# A nanobody against a Delftia phage tail assembly chaperone

A proline at the start of a helix is the landmark of this site on the phage tail assembly chaperone from Delftia. Its ring offers a small nonpolar surface next to a glutamate, and the target's proline-rich C-terminal loop runs nearby.

Target sequence: MLSNSGAWTLNEAAAWATVRADRDRRIAACDWRVTRAQEEGRRLEPEWMAYRQALRDITDQPDPLTIVWPTPPA

Starting nanobody: QWQLVESGGGLVQAGGSLRLSCTASGFPASKYWTGWYRQTAGNEREWVAFIDPRGDLIYADSVKGRFTISRDNAKNTVYLQMNSLKPEDTAVYYCAALSVTKGFRFHWGQGTPVTVSS

Computed backbone of the complex, before any changes:
């Protein structure tokens, strides 16, 4: 995917790197819920599956400077 | 204004089948995790089946192989085909849509009762 500016492309790449790092930290913060569900022999609840999927899909948003972060279940 | 309207509940004998429908208005069901919970008297609602925006299907272990969830995007409607029904499936079935952006929120229908007799 070509950009109109090399500087624009570099700034966007750095912004996306920050978004991905934040996404990874947010996913990791709830990994224990997946492990607990497995240990208890049950499926992870749909609300946590939905939250984690929205995090995995965070880069589907068009602008890394205006990311709308999903909110974890209560 | 977001609404979910269920239909298709009723009385059926064990081993029978029912098809529940949930029509969404005010939002495209295809953009949200949408599916079904059920509730028996004195218990918390338990999830049954969901379809996500990509079309991936998930089922609770208690219904896997017997229930099938599907979505018709043109009708903005989610279906639950319930086969091989057991008395244990007796519950009020609620359609639900999950929003996790700008606050976590369930959007609920009013529920449709299903009774499975022996």
């Amino acid at each position: 995917m070509l950009s109109n500016s090399g500087a624009w492309t570099l700034n966007e790449a750095a912004a996306w790197a920050t978004v991905r790092a934040d996404r990874d930290r947010r996913i990791a913060a709830c990994d224990w819920r997946v492990t607990r569900a497995q240990e208890e022999g049950r499926r992870l609840e749909p609300e946590w599956m939905a939250y984690r999927q929205a995090l995995r899909d965070i880069t589907d948003q068009p602008d890394p400077l205006t990311i709308v972060w999903p909110t974890p279940p209560a | 204004q977001w609404q979910l309207v269920e239909s298709g509940g009723g009385l059926v004998q064990a081993g029978g089948s029912l098809r529940l429908s949930c029509t969404a208005s005010g939002f495209p069901a295809s953009k949200y995790w949408t599916g079904w919970y059920r509730q028996t008297a004195g218990n918390e609602r338990e999830w049954v089946a969901f379809i996500d925006p990509r079309g991936d299907l998930i089922y609770a272990d208690s219904v896997k192989g017997r229930f099938t969830i599907s979505r018709d995007n043109a009708k903005n409607t989610v279906y639950l085909q319930m086969n091989s029904l057991k008395p244990e499936d007796t519950a009020v079935y609620y359609c639900a849509a999950l929003s996790v952006t700008k606050g976590f929120r369930f959007h609920w229908g009013q529920g449709t009762p299903v009774t499975v007799s022996s």

All structures and binding outcomes here are a model's predictions, and none comes from an experiment. Numbering is sequential along each chain and follows no antibody scheme.

In the starting design, the binder's W47, F50, I58 and L98 surround that proline, target P46. Binder Y37 hydrogen-bonds to target E47, binder R54 forms a salt bridge with target D57, and CDR3 reaches the C-terminal loop. Each step mutates the running best, initially the starting design, and is compared with it.

## CDR3 along the C-terminal loop

Step 1 makes the CDR3 mutation F104→I, and predicted affinity decreases sharply. The phenylalanine lies against target E47 and P73, whereas the isoleucine variant cannot be placed on the target with confidence. A flat ring probably suits the proline and the glutamate's carbon chain better than a short, β-branched side chain does.

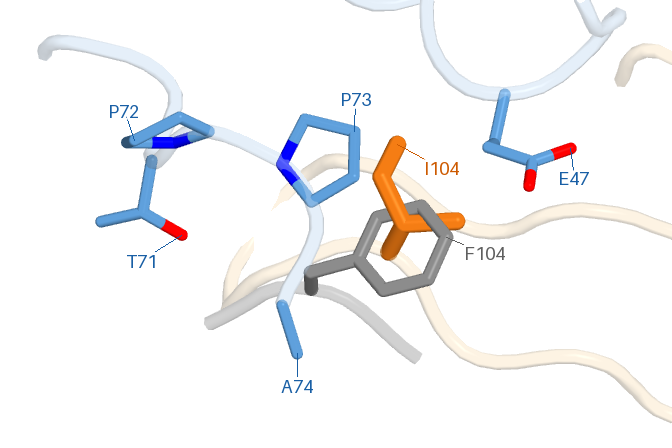
F104→I beside target E47 and T71 to A74, with the old side chain in gray, the new one in orange and target residues in blue. Dashes in these pictures mark polar contacts in a single prediction; the discussion ignores those that don't recur across predictions.

With T101→S in step 2, computed binding stays about level. This CDR3 threonine touches target V68, and serine, a methyl group smaller, makes no lasting contact. The threonine's contact appears to be worth little, and the starting design remains the running best.

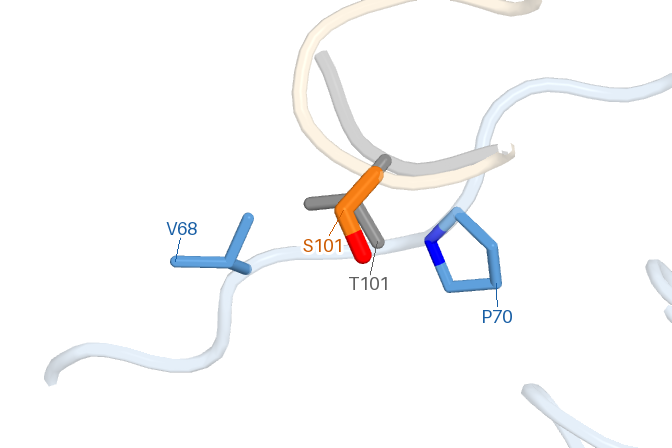
T101→S with target V68 and P70.

## CDR1 and CDR2 at the helix, and the CDR3 turn

Step 3, W33→M in CDR1, is expected to give a weaker binder. Tryptophan covers M49 and A50 on the target helix, and methionine reaches both of these as well as target P46. Touching another residue does not ensure a better fit: a flexible chain may be a poor substitute for a broad, rigid ring.

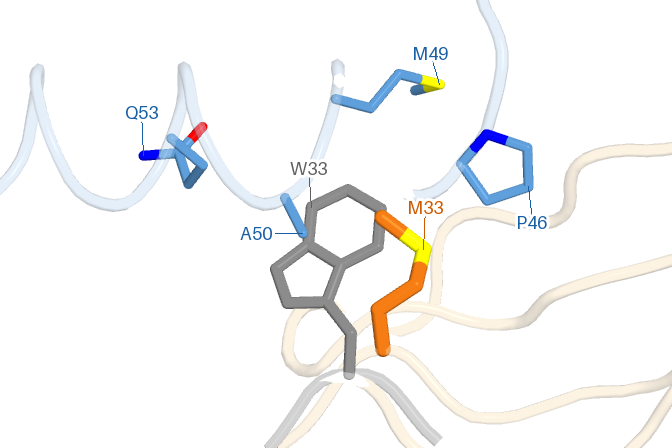
W33→M with target P46, M49, A50 and Q53.

Step 4 combines F50→E and Y59→D in CDR2 with K102→R in CDR3, and the variant is far less likely to bind, by the model. Beforehand, binder F50 rests on target P46, binder Y59 has a backbone hydrogen bond with target R43, and binder K102 grazes target T71. Afterward there is no reliable predicted complex. Burying a carboxylate against proline is a plausible cost, but the mutations cannot be judged separately.

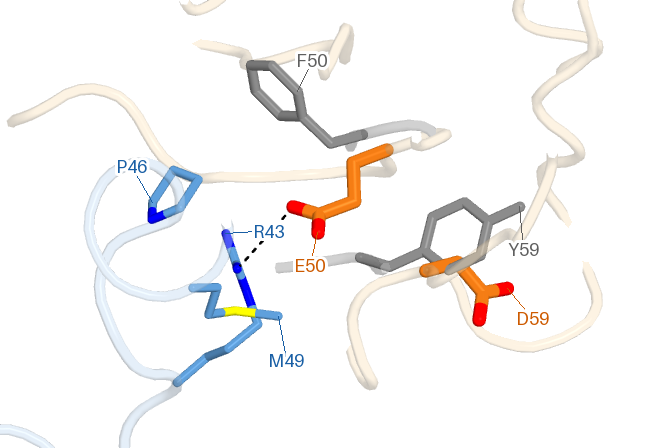
F50→E and Y59→D with target R43, P46 and M49.

K102→I, in step 5, leaves predicted affinity essentially unchanged. The lysine's glancing contact with target T71 gives way to an equally faint one with target V68. Neither side chain seems engaged enough to matter, and the mutation is not kept.

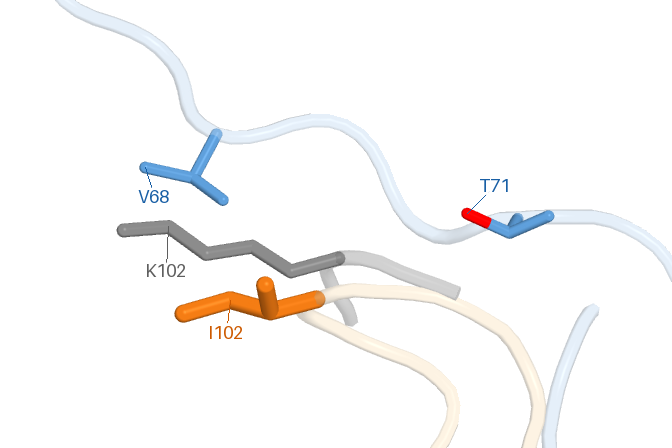
K102→I with target V68 and T71.

In step 6, CDR2 takes I58→Y and computed binding goes up. Isoleucine contacts target P46 and M49, while tyrosine lies against M49 alone. Aromatic rings often pair well with methionine's polarizable sulfur, which may outweigh the lost proline contact. The Y58 variant becomes the running best.

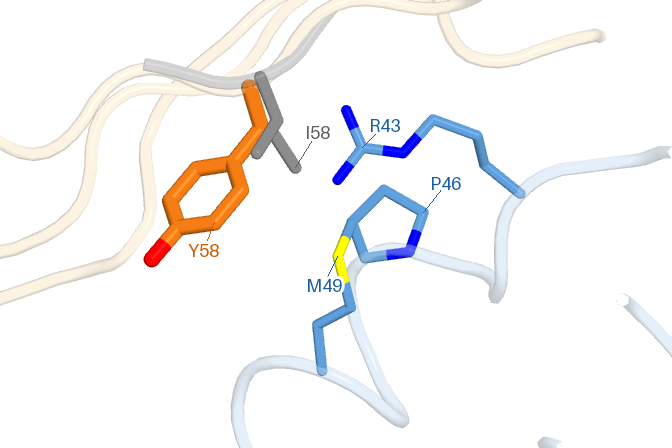
I58→Y with target R43, P46 and M49.

## The flanks at target P73 and R43

Step 7 introduces F104→L, and predicted affinity decreases. In the running best, the phenylalanine touches target E47, T71 and P73; leucine retains E47 and P73 but loses T71. Both aliphatic replacements fall short of phenylalanine, suggesting that this position needs the ring's reach and flat face as well as hydrophobicity.

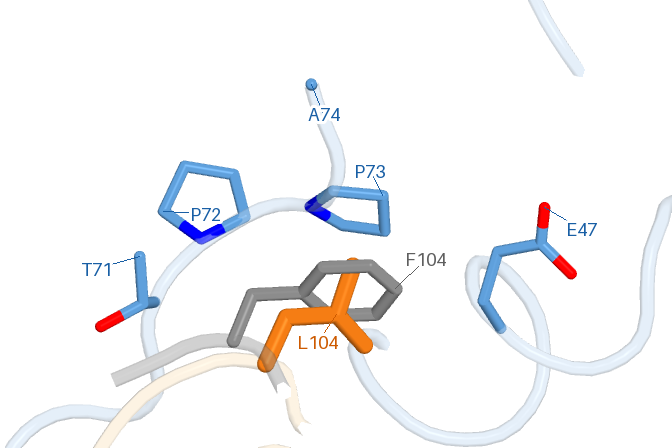
F104→L with target E47 and T71 to A74.

After Y59→W in step 8, the design is about as likely to bind as before, by the model. Either residue makes the backbone hydrogen bond to target R43, which would explain why exchanging the rings matters so little. The binder keeps Y59.

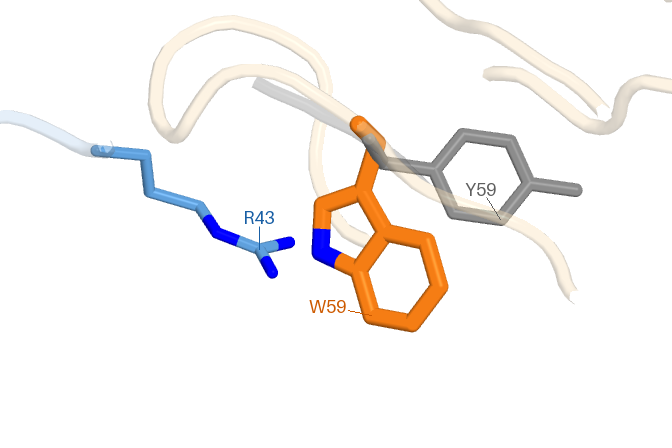
Y59→W with target R43.

## The helix face and the adjoining CDR3 contacts

Step 9 brings together W33→L, Y58→M and Y59→W, and computed binding goes down steeply. In the running best, binder W33 covers target M49 and A50, binder Y58 also meets M49, and binder Y59 bonds to target R43. The model finds no dependable placement for the variant. Since Y59→W alone is neutral, the likelier cause is the removal of the rings around target M49, though their shares are unknown.

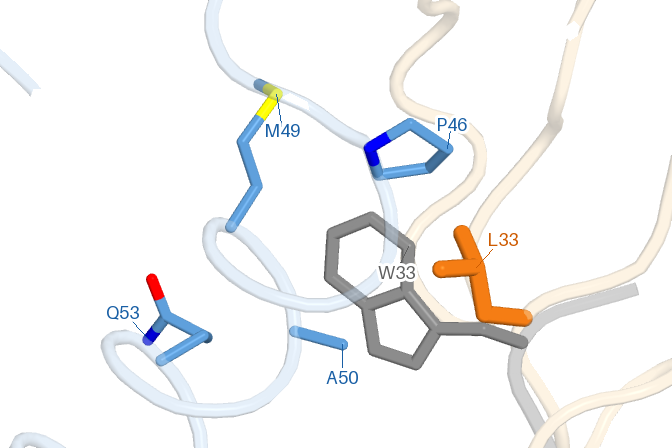
W33→L with target P46, M49, A50 and Q53.

F50→Y, V100→S and G103→T make up step 10, which is expected to yield a much weaker binder. Before the change, binder F50 sits on target P46, and binder V100 nestles among target A50, Y51 and P70. The backbones of binder V100 and G103 hydrogen-bond to target T71. The variant's position is too uncertain to assign contacts. Serine may be too polar for the valine's niche, threonine may strain a turn suited to glycine, and the tyrosine hydroxyl may fit poorly, but this step cannot distinguish these effects.

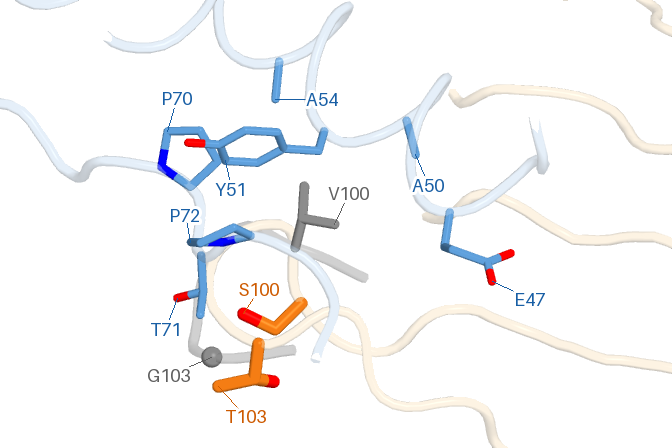
V100→S and G103→T, with the variant laid onto the earlier design's pose, near target A50, Y51, P70 and T71.

Step 11 tries W33→F, making the design less likely to bind, by the model. Phenylalanine preserves the contacts with target M49 and A50 and adds target Q53, so lost partners do not explain the result. As with methionine, the smaller side chain may cover the helix less well than tryptophan.

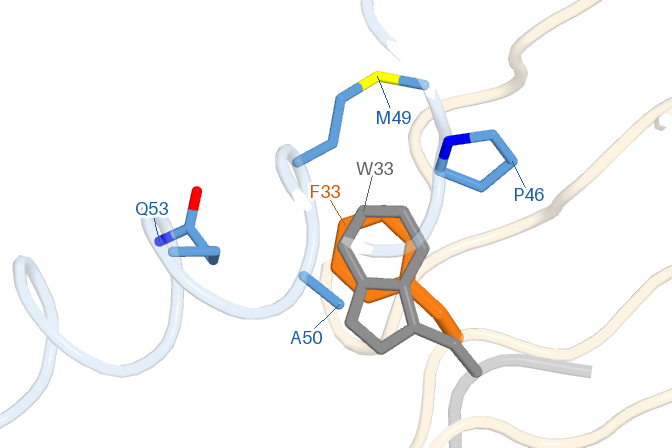
W33→F with target P46, M49, A50 and Q53.

Step 12 isolates F50→Y, and predicted affinity decreases greatly. Both rings rest on target P46, so the contacts offer no explanation. One possibility is that the added hydroxyl lacks room or a hydrogen-bonding partner. This mutation could by itself account for step 10, which leaves the effects of V100→S and G103→T unresolved.

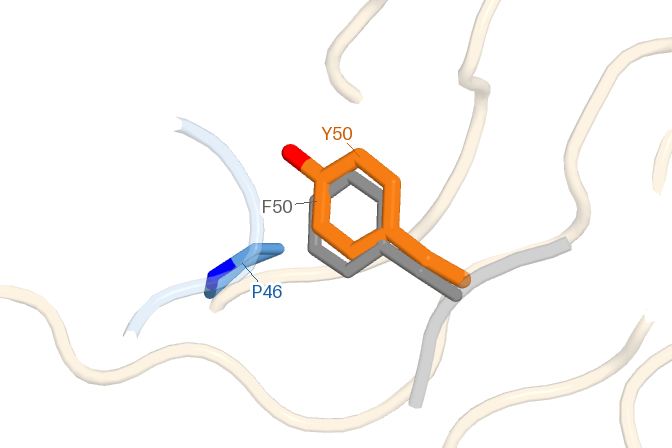
F50→Y with target P46.

With W33→P, L98→F and G103→Q in step 13, computed binding goes far down. The original residues contact target M49 and A50, target P46 and E47, and target T71, respectively, and no trustworthy complex emerges once they are replaced. Proline removes the large ring and constrains the backbone, phenylalanine may crowd the helix, and glutamine lacks glycine's flexibility. Any of these could contribute.

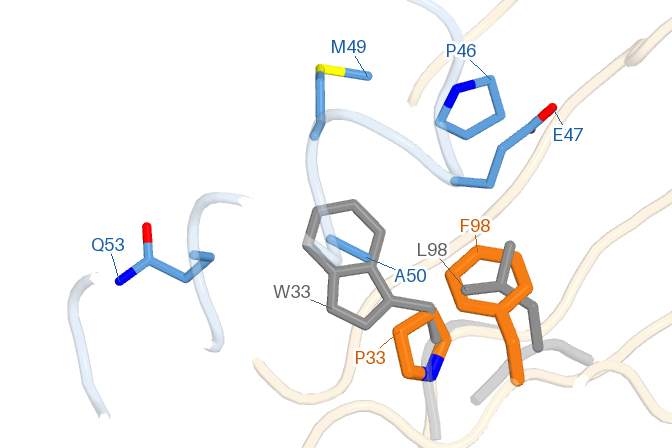
L98→F and W33→P with target P46, E47, M49, A50 and Q53.

Step 14 alters CDR3 with L98→I, V100→K and F104→L, and a far weaker binder is expected. The original side chains span the site from target P46 and E47, through A50 and Y51, to P70 and P73. The model cannot settle where the variant sits. F104→L is already unfavorable alone, and a charge in the valine's nonpolar niche or β-branching at position 98 may add to the cost.

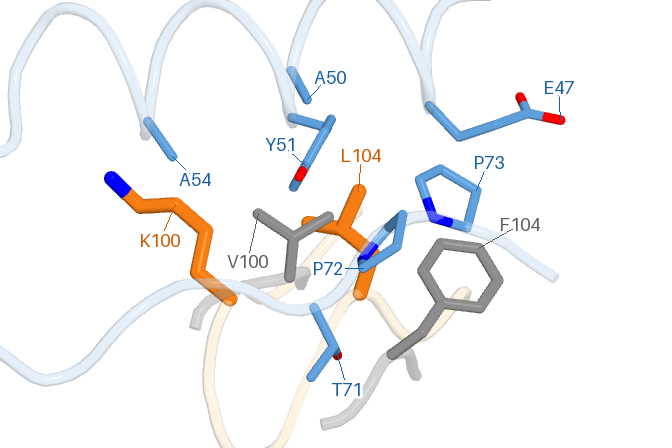
F104→L and V100→K with target E47, A50, Y51, T71 and P73.

## The patch from target V68 to P70

Step 15 makes T101→F, and predicted affinity increases greatly. In the running best the threonine has no stable target contact, whereas phenylalanine lies across target V68, W69 and P70. The ring appears to bury a nonpolar patch that threonine and serine are too short to cover. F101 is carried forward alongside Y58.

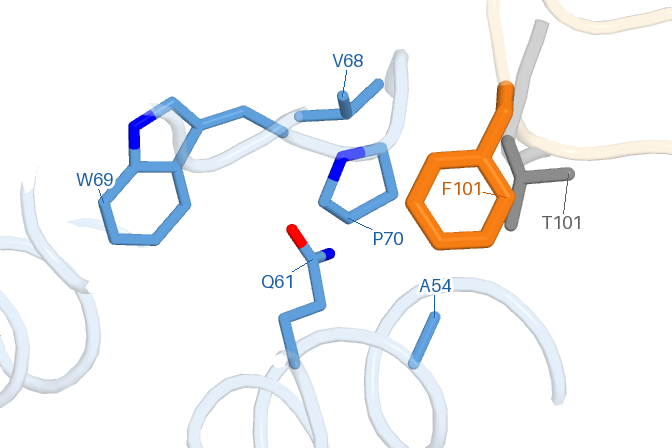
T101→F with target A54, Q61, V68, W69 and P70.

F101→M follows in step 16, and computed binding goes down. Methionine still reaches target V68 and P70 but misses W69, and binder F104 loses its contact with target P72. The ring may both fill the patch and help position the rest of CDR3, and it stays in the running best.

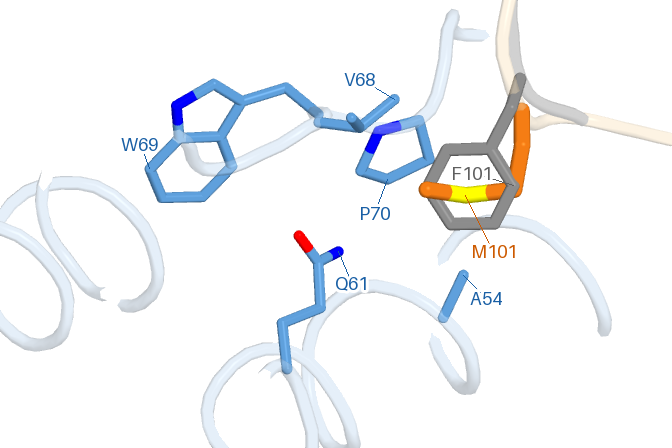
F101→M with target A54, Q61, V68, W69 and P70.

Step 17 combines S99→Q, K102→Y and F106→T in CDR3, giving a design that is more likely to bind, by the model. Position 99 has no lasting target contact with either residue. Tyrosine at 102 settles against target V68, where lysine only brushes target T71. Threonine at 106 retains just a trace of the phenylalanine's contact with target E47, and binder Y37 loses a contact with target P46. Fuller coverage of V68 is a plausible source of the gain, but no variant isolates it. All three mutations enter the running best.

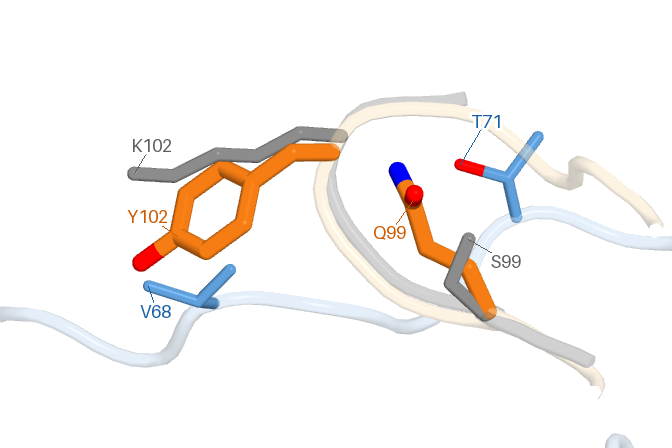
K102→Y and S99→Q with target V68 and T71.

## CDR2 against target P46

In step 18, F50→L leaves predicted affinity about the same. Leucine takes over the contact with target P46, although binder L98 no longer lies against target E47. Set beside the tyrosine result, this suggests that position 50 depends more on being nonpolar than on being aromatic. The binder retains F50.

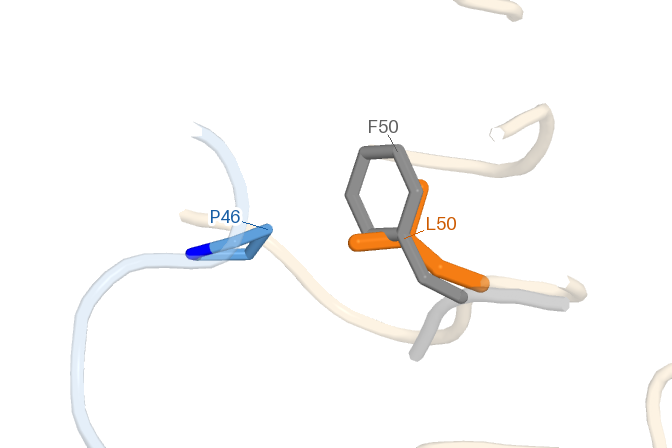
F50→L with target P46.

## The whole interface

The best design overall comes from step 17 and carries I58→Y, S99→Q, T101→F, K102→Y and F106→T. It is expected to be a far stronger binder than the starting design, and its interface is predicted with confidence.

Final nanobody: QWQLVESGGGLVQAGGSLRLSCTASGFPASKYWTGWYRQTAGNEREWVAFIDPRGDLYYADSVKGRFTISRDNAKNTVYLQMNSLKPEDTAVYYCAALQVFYGFRTHWGQGTPVTVSS

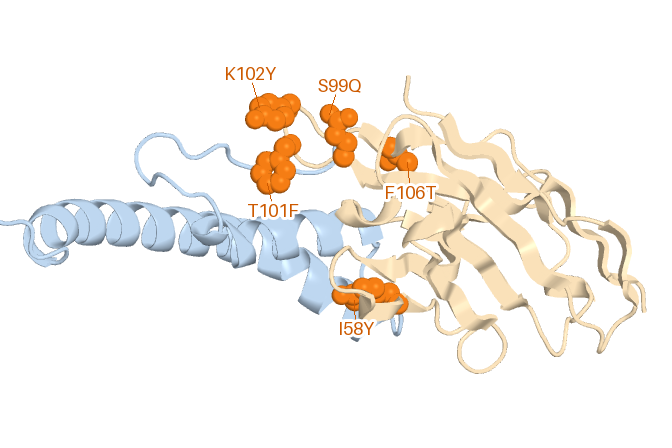
The whole final complex, with the target in pale blue, the binder in pale orange and side chains that differ from the start as orange spheres.

Along the target's C-terminal loop, the predictions favor aromatic side chains from CDR3. Binder F101 has the clearest support and covers target A54, V68, W69 and P70 in the final complex, while binder F104 spans target E47 and T71 to P73. Binder Y102 adds contact with target V68, but it is supported only in combination with binder Q99 and T106.

On the helix, the predictions favor tryptophan at binder position 33 and tyrosine at 58 around target M49, with phenylalanine or leucine at 50 against target P46. Binder position 59 bonds through its backbone and accepts tyrosine or tryptophan. The final interface also retains binder L98 on the helix and the backbone bonds from binder V100 and G103 to target T71. These residues are changed only in combinations, so keeping them is a cautious default. Binder Y37, W47 and R54 also contact the target but are untested.

For predicted binding, the changes to avoid are smaller side chains in place of binder W33, aliphatic replacements for binder F101 or F104, and a polar group at binder position 50, even the single hydroxyl of tyrosine.